# Fitting a minibinder to a Stenotrophomonas immunity protein

An arginine projects from one of the target's helices into a cluster of acidic side chains on the binder. The target is immunity protein 49 of a Stenotrophomonas polymorphic toxin system, and its partner is a 94-residue minibinder. All structures and binding changes here are computed, not measured.

Target sequence: MKSADYLSDVRGAINLLRYRMQPGEYYDAESCLRFIETNSGDPYACKERLHMYAIAKAMLSWCEAQDLEGMKQWSYVAAKIRRILFQERPAKDCRTSMYLTPLLSDHVDLVEWFSRFDYPFTSGSGSLSGKRRNNPKTDEYYHYNTLLALRGDWETLVPRCEVFLGDVPAKLGSYQADSRFHMALAEGDVARMEASLDELVEPKLMKRRQEEESATTGPFICTFAVVYAKIAWLHGHRVQVSSPYVPKEWLPIAPLPKYEDTFAFMAQSDDSMPVGRT

Starting binder, the first lead: MSVTYRLVRVAKLLSLDKEVVKFESAMAFNGEKAYKKLLKAIAKKLKNKELKKLFKKFIKAKDEEDKIDILDDMSHLVVDLEEKGEIKRKPFKA

Computed backbone of the complex, before any changes:
């Protein structure tokens, strides 16, 4: 995407996020907090909206003011709320985007918690079973690879990438760069990691992969490239990406001195790991 | 991924972003009605014969994994049709 197109997308996207924060709109945080605090209405749905509100605030902090600390703080809020949501209900959804907010926060304990959380891939019956995570023809295959990369489980990850690249499913041709990135990551090959990340941020590929982007973040970033680049930095590989969709200031691992539990209910969360029931 | 997530993804690929916003807002009040409205909006948008056939299969499917597979097939077909110039798809914007 050319710079003029990016600037237009950022301006309109900022306006949309601010509009949705008005009273009565989707990100009405005051109403959501009121329902949570009084345990009325649907507190879980309100926490889901506050999770998305925090993501929107993280994007605005960076895109409006280049406030890196604000971006990390709001990413921490979003990630901690997501942990609360996973603790309250068994997750059946697992996507690479799930790792965005803990990785952006640089919060060591949250990143560790999310690296250990695998309930969606290992829990009992239903569509989230182990059959899909190990089937190269499914989305769950490459989403599970992201968890393996975060964990540094190269012994499991590399053969999976070789299987995928050796017989690329016709419908998943756009996801080859992901496996090439993961193999380069396992080898510590920074140049090949960067080549794969550069491919992911190419305008044509980003347009073809819009199905993996949310409306809250998609106008501002390439979510997969950001997640993969942050994982590389966590493993000591200082990859660089020359694209507005992967802000270079986000990549170095630099925890804040202190994180605030902006919403009171966040203080109740601990680091327990959900136990699946089959 | 859940059926709801994939249905929303299909709708977004079909440039039904406003209908998705309405769907998400309505889910807390009447989920069944919200789903019916989104399905109707999708149905009205489909012009390609293969997409219509897939959508009919989705509506009839009872198994959650079958529903997921059909929606994934629809998503991929919409992307392929746009590359061929048979569907005009706009990026999500304000």
């Amino acid at each position: 995407m050319k710079s003029a197109d990016y600037l237009s997308d950022v301006r309109g996207a900022i306006n949309l996020l601010r509009y949705r924060m008005q009273p009565g709109e989707y990100y009405d945080a005051e109403s959501c907090l009121r329902f949570i605090e009084t345990n009325s209405g649907d507190p879980y749905a309100c926490k889901e909206r506050l999770h998305m509100y925090a993501i929107a605030k993280a994007m605005l902090s960076w895109c409006e003011a280049q406030d890196l600390e604000g971006m990390k703080q709001w990413s921490y809020v979003a990630a901690k709320i997501r942990r609360i949501l996973f603790q309250e209900r068994p997750a059946k959804d697992c996507r690479t985007s799930m790792y965005l907010t803990p990785l952006l926060s640089d919060h060591v304990d949250l990143v560790e918690w999310f690296s250990r959380f695998d309930y969606p891939f290992t829990s009992g019956s239903g569509s989230l079973s182990g059959k899909r995570r190990n089937n190269p023809k499914t989305d769950e295959y490459y989403h599970y690879n992201t968890l393996l990369a975060l964990r540094g489980d190269w012994e499991t990850l590399v053969p999976r990438c070789e299987v995928f690249l050796g017989d690329v499913p016709a419908k998943l041709g756009s996801y080859q760069a992901d496996s090439r990135f993961h193999m380069a990551l396992a080898e510590g090959d920074v140049a090949r990691m960067e080549a794969s990340l550069d491919e992911l941020v190419e305008p044509k590929l980003m347009k073809r992969r819009q199905e993996e982007e949310s409306a809250t973040t998609g106008p501002f970033i390439c979510t997969f490239a950001v997640v993969y680049a942050k994982i590389a930095w966590l493993h000591g590989h200082r990859v660089q990406v020359s694209s507005p969709y992967v802000p270079k200031e986000w990549l170095p691992i630099a925890p804040l001195p202190k994180y605030e539990d902006t919403f009171a209910f966040m203080a109740q969360s601990d680091d327990s790991m959900p136990v699946g029931r089959t | 991924m859940s059926v709801t997530y994939r249905l929303v993804r299909v709708a977004k690929l079909l440039s039904l972003d406003k209908e998705v916003v309405k769907f998400e807002s309505a889910m807390a009040f009447n989920g069944e009605k919200a789903y019916k409205k989104l399905l109707k909006a999708i149905a009205k948008k489909l012009k390609n014969k293969e997409l219509k056939k897939l959508f009919k299969k989705f509506i009839k499917a009872k198994d959650e994994e079958d529903k997921i597979d059909i929606l994934d097939d629809m998503s991929h077909l919409v992307v392929d049709l746009e590359e061929k110039g048979e569907i005009k798809r706009k990026p999500f914007k304000a």

## Mutant 1

The predicted verdict on Arg6Met + Lys12Met is a large loss of binding. Binder Arg6, in helix 1, forms salt bridges with target Asp139 and Glu140, whereas binder Lys12 only grazes the surface. The mutant cannot be placed reliably. Losing those bridges is the likelier cause, though neither edit is isolated.

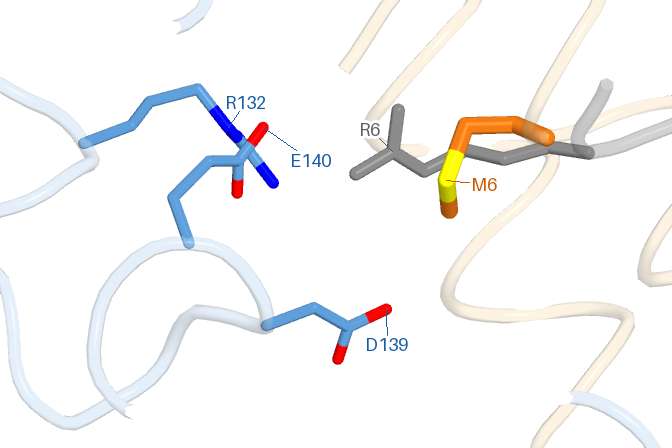
Arg6Met beside target Arg132, Asp139 and Glu140, with the old side chain gray, the new one orange and target residues blue. These views use one predicted model apiece and draw its polar contacts as dashes; some don't hold up in repeat predictions, and the text doesn't count them.

## Mutant 2

For Asp69Asn + His76Arg, predicted binding is higher. In binder helix 5, position 69 trades its salt bridge with target Arg132 for a hydrogen bond. Position 76 leaves target Lys171 to pair with target Glu211, as suits a long, positive side chain. The binder also shifts, so credit is hard to assign. This becomes the current lead.

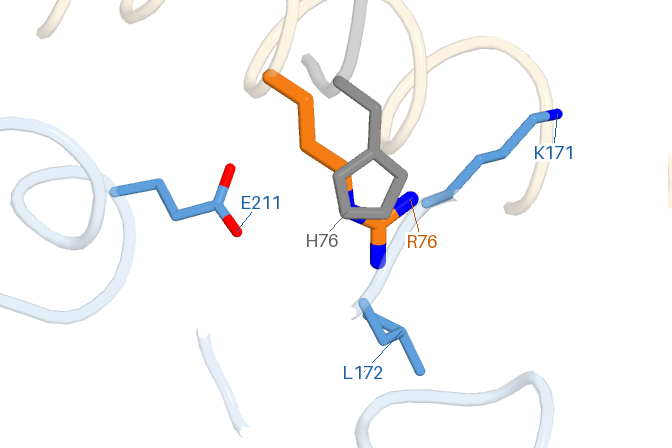
His76Arg with target Lys171, Leu172 and Glu211.

## Mutant 3

With Arg76Asp + Glu82Arg, the binder is expected to bind much less tightly. Both edits reverse a charge, replacing the partners of target Glu211 and Gln210, and no dependable complex emerges. Binder Asp76 may repel the glutamate that arginine attracts.

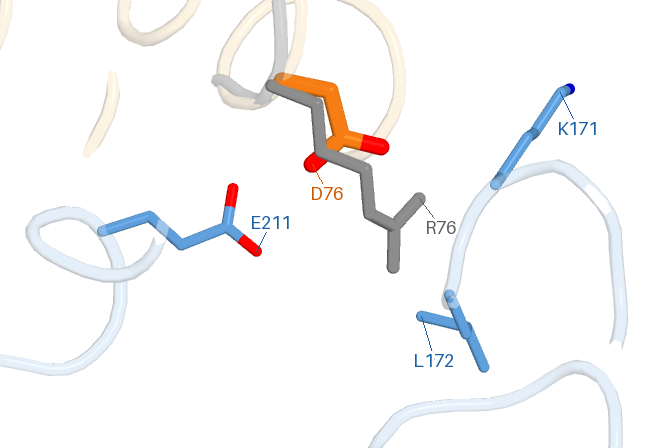
Arg76Asp laid onto the earlier pose, with target Lys171, Leu172 and Glu211.

## Mutant 4

Arg76Phe + Glu82Leu pushes predicted binding sharply downward. Binder Phe76 rests against target Lys171 but cannot form a salt bridge, while binder Leu82 gives up the hydrogen bond to target Gln210. Together, these hydrophobic side chains seem a poor match for so polar a surface.

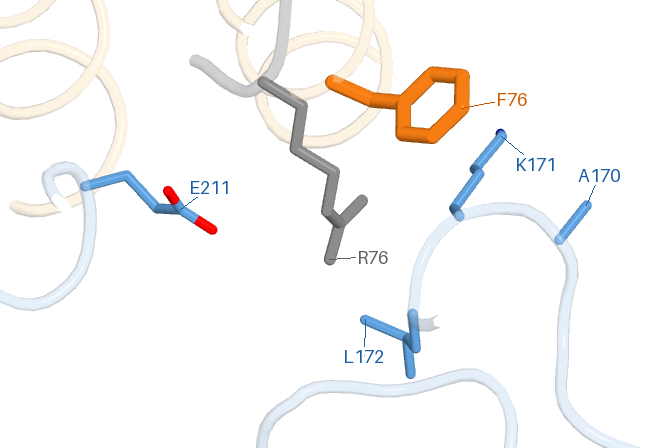
Arg76Phe with target Ala170, Lys171, Leu172 and Glu211.

## Mutant 5

After Glu24Gln, computed affinity is about the same. The hydrogen bond from binder helix 2 to target Tyr26 fades, and binder Arg76 loses its bridge to target Glu211, suggesting that neither contact is essential. The edit is not kept.

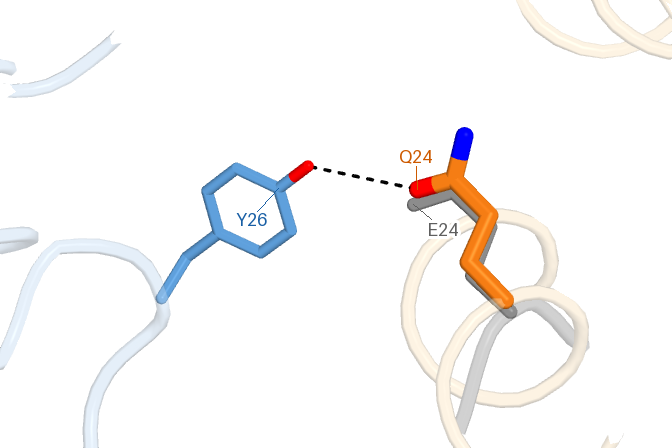
Glu24Gln beside target Tyr26.

## Mutant 6

The predicted verdict on Met1Thr + Arg76Asn is a large loss. In the current lead, the binder's terminal Met1 lies against target Asp93 and Arg95, and its Arg76 reaches target Glu211. Shorter replacements may reach neither patch, but the mutant's placement is too uncertain to tell.

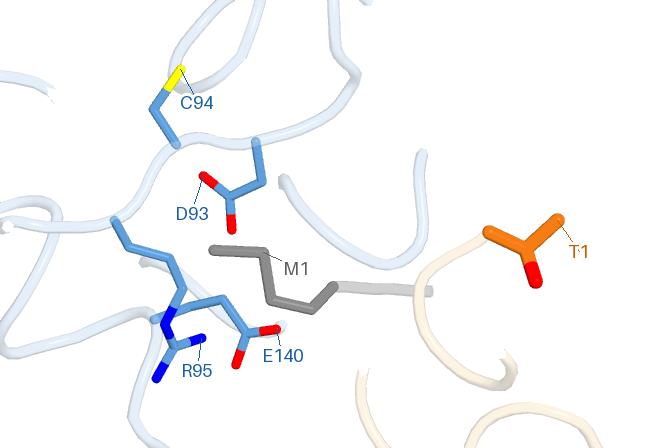
Met1Thr laid onto the earlier pose, near target Asp93, Arg95 and Glu140.

## Mutant 7

For Tyr5Ala + Arg9Lys, modelled binding is far lower. Binder Tyr5 packs against and hydrogen-bonds to target Arg95, while binder Arg9 pairs with target Glu212. Alanine removes the ring, and lysine keeps the charge with less capacity for hydrogen bonding. Either could explain why no convincing complex appears.

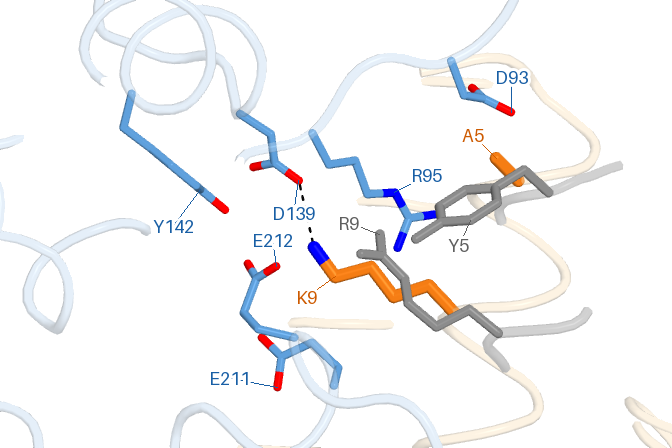
Tyr5Ala + Arg9Lys near target Arg95, Asp139, Glu211 and Glu212.

## Mutant 8

With Ser25Ala + Asp73Glu + Glu83Asp, the binder is expected to bind far less tightly. The original residues make polar contacts with target Arg49, Lys171 and Arg208, respectively, and the mutant has no trustworthy placement. Charge is conserved, so the missing hydroxyl or the acids' altered reach may be responsible.

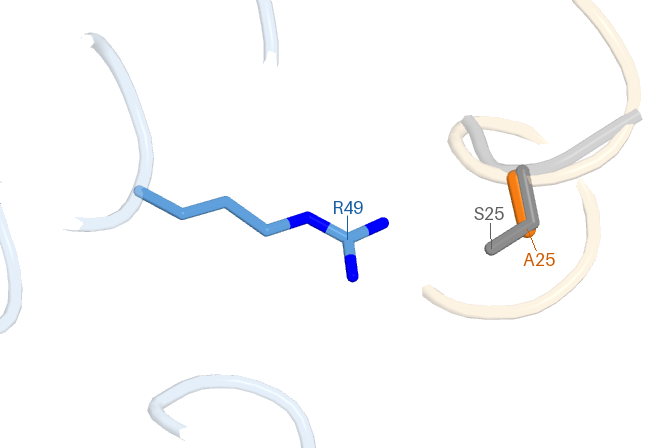
Ser25Ala laid onto the earlier pose, beside target Arg49.

## Mutant 9

Asp72Glu pushes predicted binding downward. The salt bridge to target Arg132 survives, but the longer side chain now approaches target Glu140 as well as Asp139. Added repulsion is a plausible cost, alongside contacts lost elsewhere.

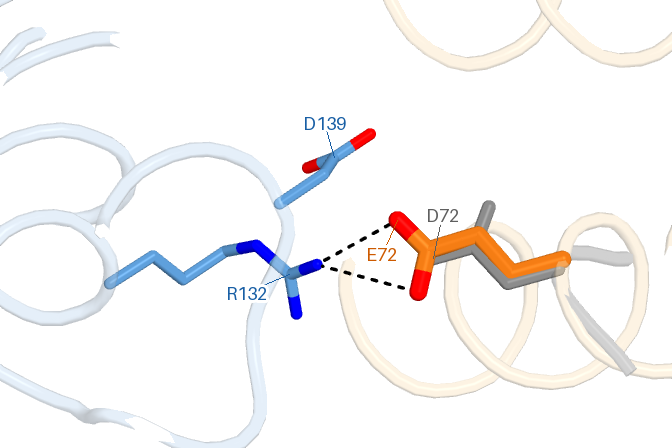
Asp72Glu with target Arg132 and Asp139.

## Mutant 10

After Lys18Arg + Ala28Ile + Glu82Val, predicted affinity is higher. In binder helix 2, Ile28 reaches target Asp42 where alanine makes no lasting contact, and position 18 stays unengaged. Binder Val82 forfeits the hydrogen bond to target Gln210. The new packing may outweigh that loss, although no edit is tested alone. All three enter the current lead.

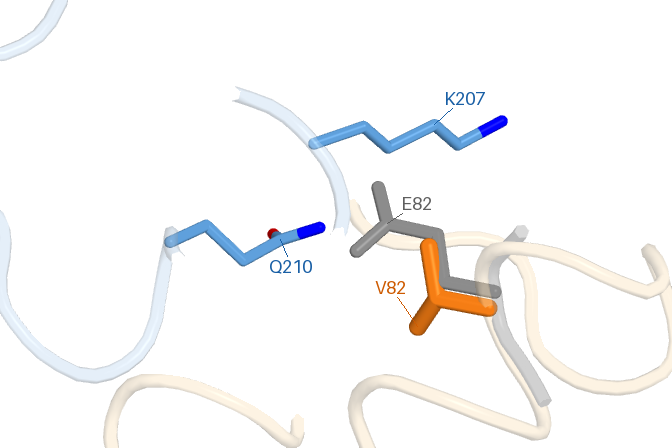
Glu82Val with target Lys207 and Gln210.

## Mutant 11

The predicted verdict on Leu13Lys + Asp73Glu is a large loss. Binder Leu13 leans on target Glu211, and binder Asp73 pairs with target Lys171. The mutant cannot be positioned with confidence. Asp73Glu also appears in mutant 8, which casts suspicion on it without isolating it.

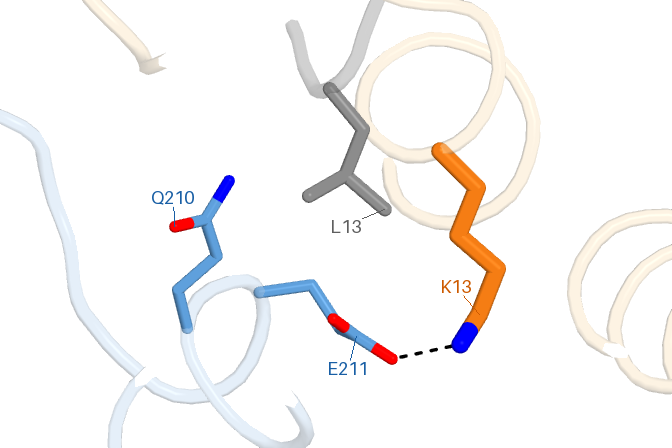
Leu13Lys with target Gln210 and Glu211.

## Mutant 12

For Lys12Glu, predicted binding is far higher. The lysine has no stable partner, whereas glutamate packs against target Ala215 and hydrogen-bonds to its backbone. The binder shifts, bringing its Arg9 against target Glu213 and Ser214, and its Asp17 against target Leu16. Unlike lysine, a carboxylate can accept a backbone amide's hydrogen bond, which may anchor this arrangement. The mutant becomes the current lead.

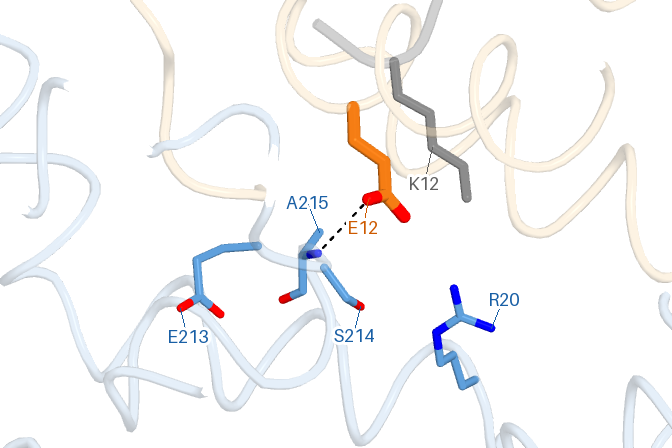
Lys12Glu with target Arg20, Glu213, Ser214 and Ala215.

## Mutant 13

With Arg18Lys + Ile28Phe + Glu83Ser, the binder is expected to bind less tightly. Binder Ile28 now nestles among target Tyr27, Phe35, Ala45 and Cys46. Phenylalanine meets only target Ala45 and Arg49, suggesting a poorer fit. The salt bridge from binder position 83 to target Arg208 also disappears, while binder position 18 still touches target Tyr19.

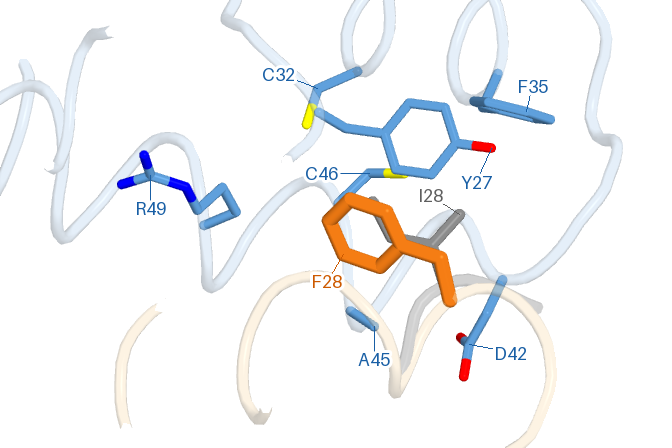
Ile28Phe among target Tyr27, Phe35, Ala45, Cys46 and Arg49.

## Mutant 14

Glu12Asp + Phe92Ser pushes modelled binding downward. Binder Asp12 loses hold of target Ala215, perhaps because it is too short. In the binder's tail, Phe92 covers target Asn15, Leu16 and Tyr19, of which serine retains only Leu16. The binder shifts, and either edit could contribute.

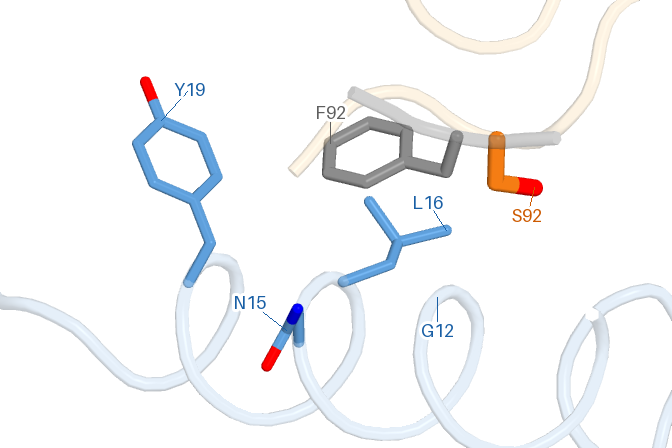
Phe92Ser with target Gly12, Asn15, Leu16 and Tyr19.

## Mutant 15

After Leu13Lys + Arg89Leu, computed affinity is much lower. Binder Lys13 still touches target Gln210 but no longer Glu211. In the binder's tail, leucine cannot reproduce the hydrogen bonds from Arg89 to target Tyr6 and Gln210. Both mutants containing Lys13 fare badly, though each carries another edit.

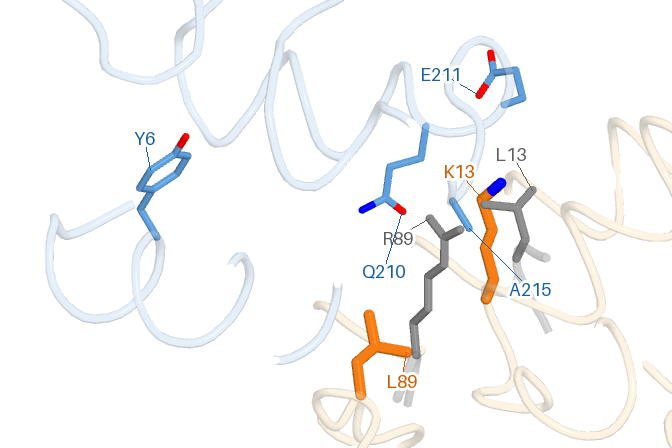
Leu13Lys + Arg89Leu with target Tyr6, Gln210, Glu211 and Ala215.

## Mutant 16

The predicted verdict on Glu24Tyr + Pro91Lys + Phe92Trp is a large loss. Binder position 24 exchanges salt bridges with target Arg20 and Arg49 for packing against target Tyr26, and binder position 91 releases target Asp9. The bulkier binder Trp92 moves to target Ser214, Ala215 and Pro219, possibly disturbing binder Glu12, whose hydrogen bond to the target backbone disappears.

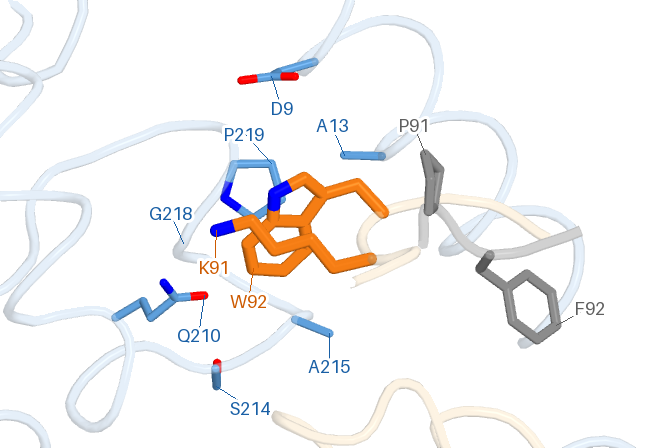
Pro91Lys + Phe92Trp, with the old binder laid onto the new pose, near target Asp9, Ser214, Ala215 and Pro219.

## What the target favors

Mutant 12 is the best design overall, with far better predicted binding than the start. It carries Lys12Glu + Lys18Arg + Ala28Ile + Asp69Asn + His76Arg + Glu82Val.

Final binder: MSVTYRLVRVAELLSLDREVVKFESAMIFNGEKAYKKLLKAIAKKLKNKELKKLFKKFIKAKDEEDKINILDDMSRLVVDLVEKGEIKRKPFKA

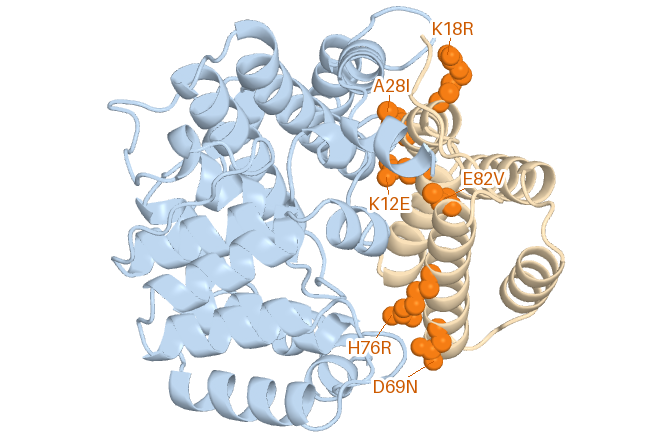
The final complex, with the target pale blue, the binder pale orange and side chains that differ from the start as orange spheres.

The predictions most clearly favor glutamate at binder position 12, reaching the backbone of target Ala215, and the shorter aspartate at 72, pairing with target Arg132 beside an acidic patch. Single edits support both choices.

The other preferences are inferred from combined edits and contacts. In binder helix 1, the predictions favor Arg6 against target Asp139 and Glu140, Tyr5 against target Arg95, and Arg9 and Leu13 along the loop around target Glu211. In binder helix 5, they favor acids at 73, 80 and 83 facing target Lys171 and Arg208, with Asn69 and Arg76 alongside. Binder helix 2 offers Glu24 to target arginines and a branched hydrophobic residue at 28 to target Tyr27 and Phe35. The binder's tail adds hydrogen bonds through Arg89 and aromatic packing through Phe92.

The predictions disfavor designs that strip these charged partners, put lysine at binder position 13, or add bulk beyond isoleucine at 28 and phenylalanine at 92. Even exchanging aspartate and glutamate calls for care, because this target appears to select for reach as well as charge.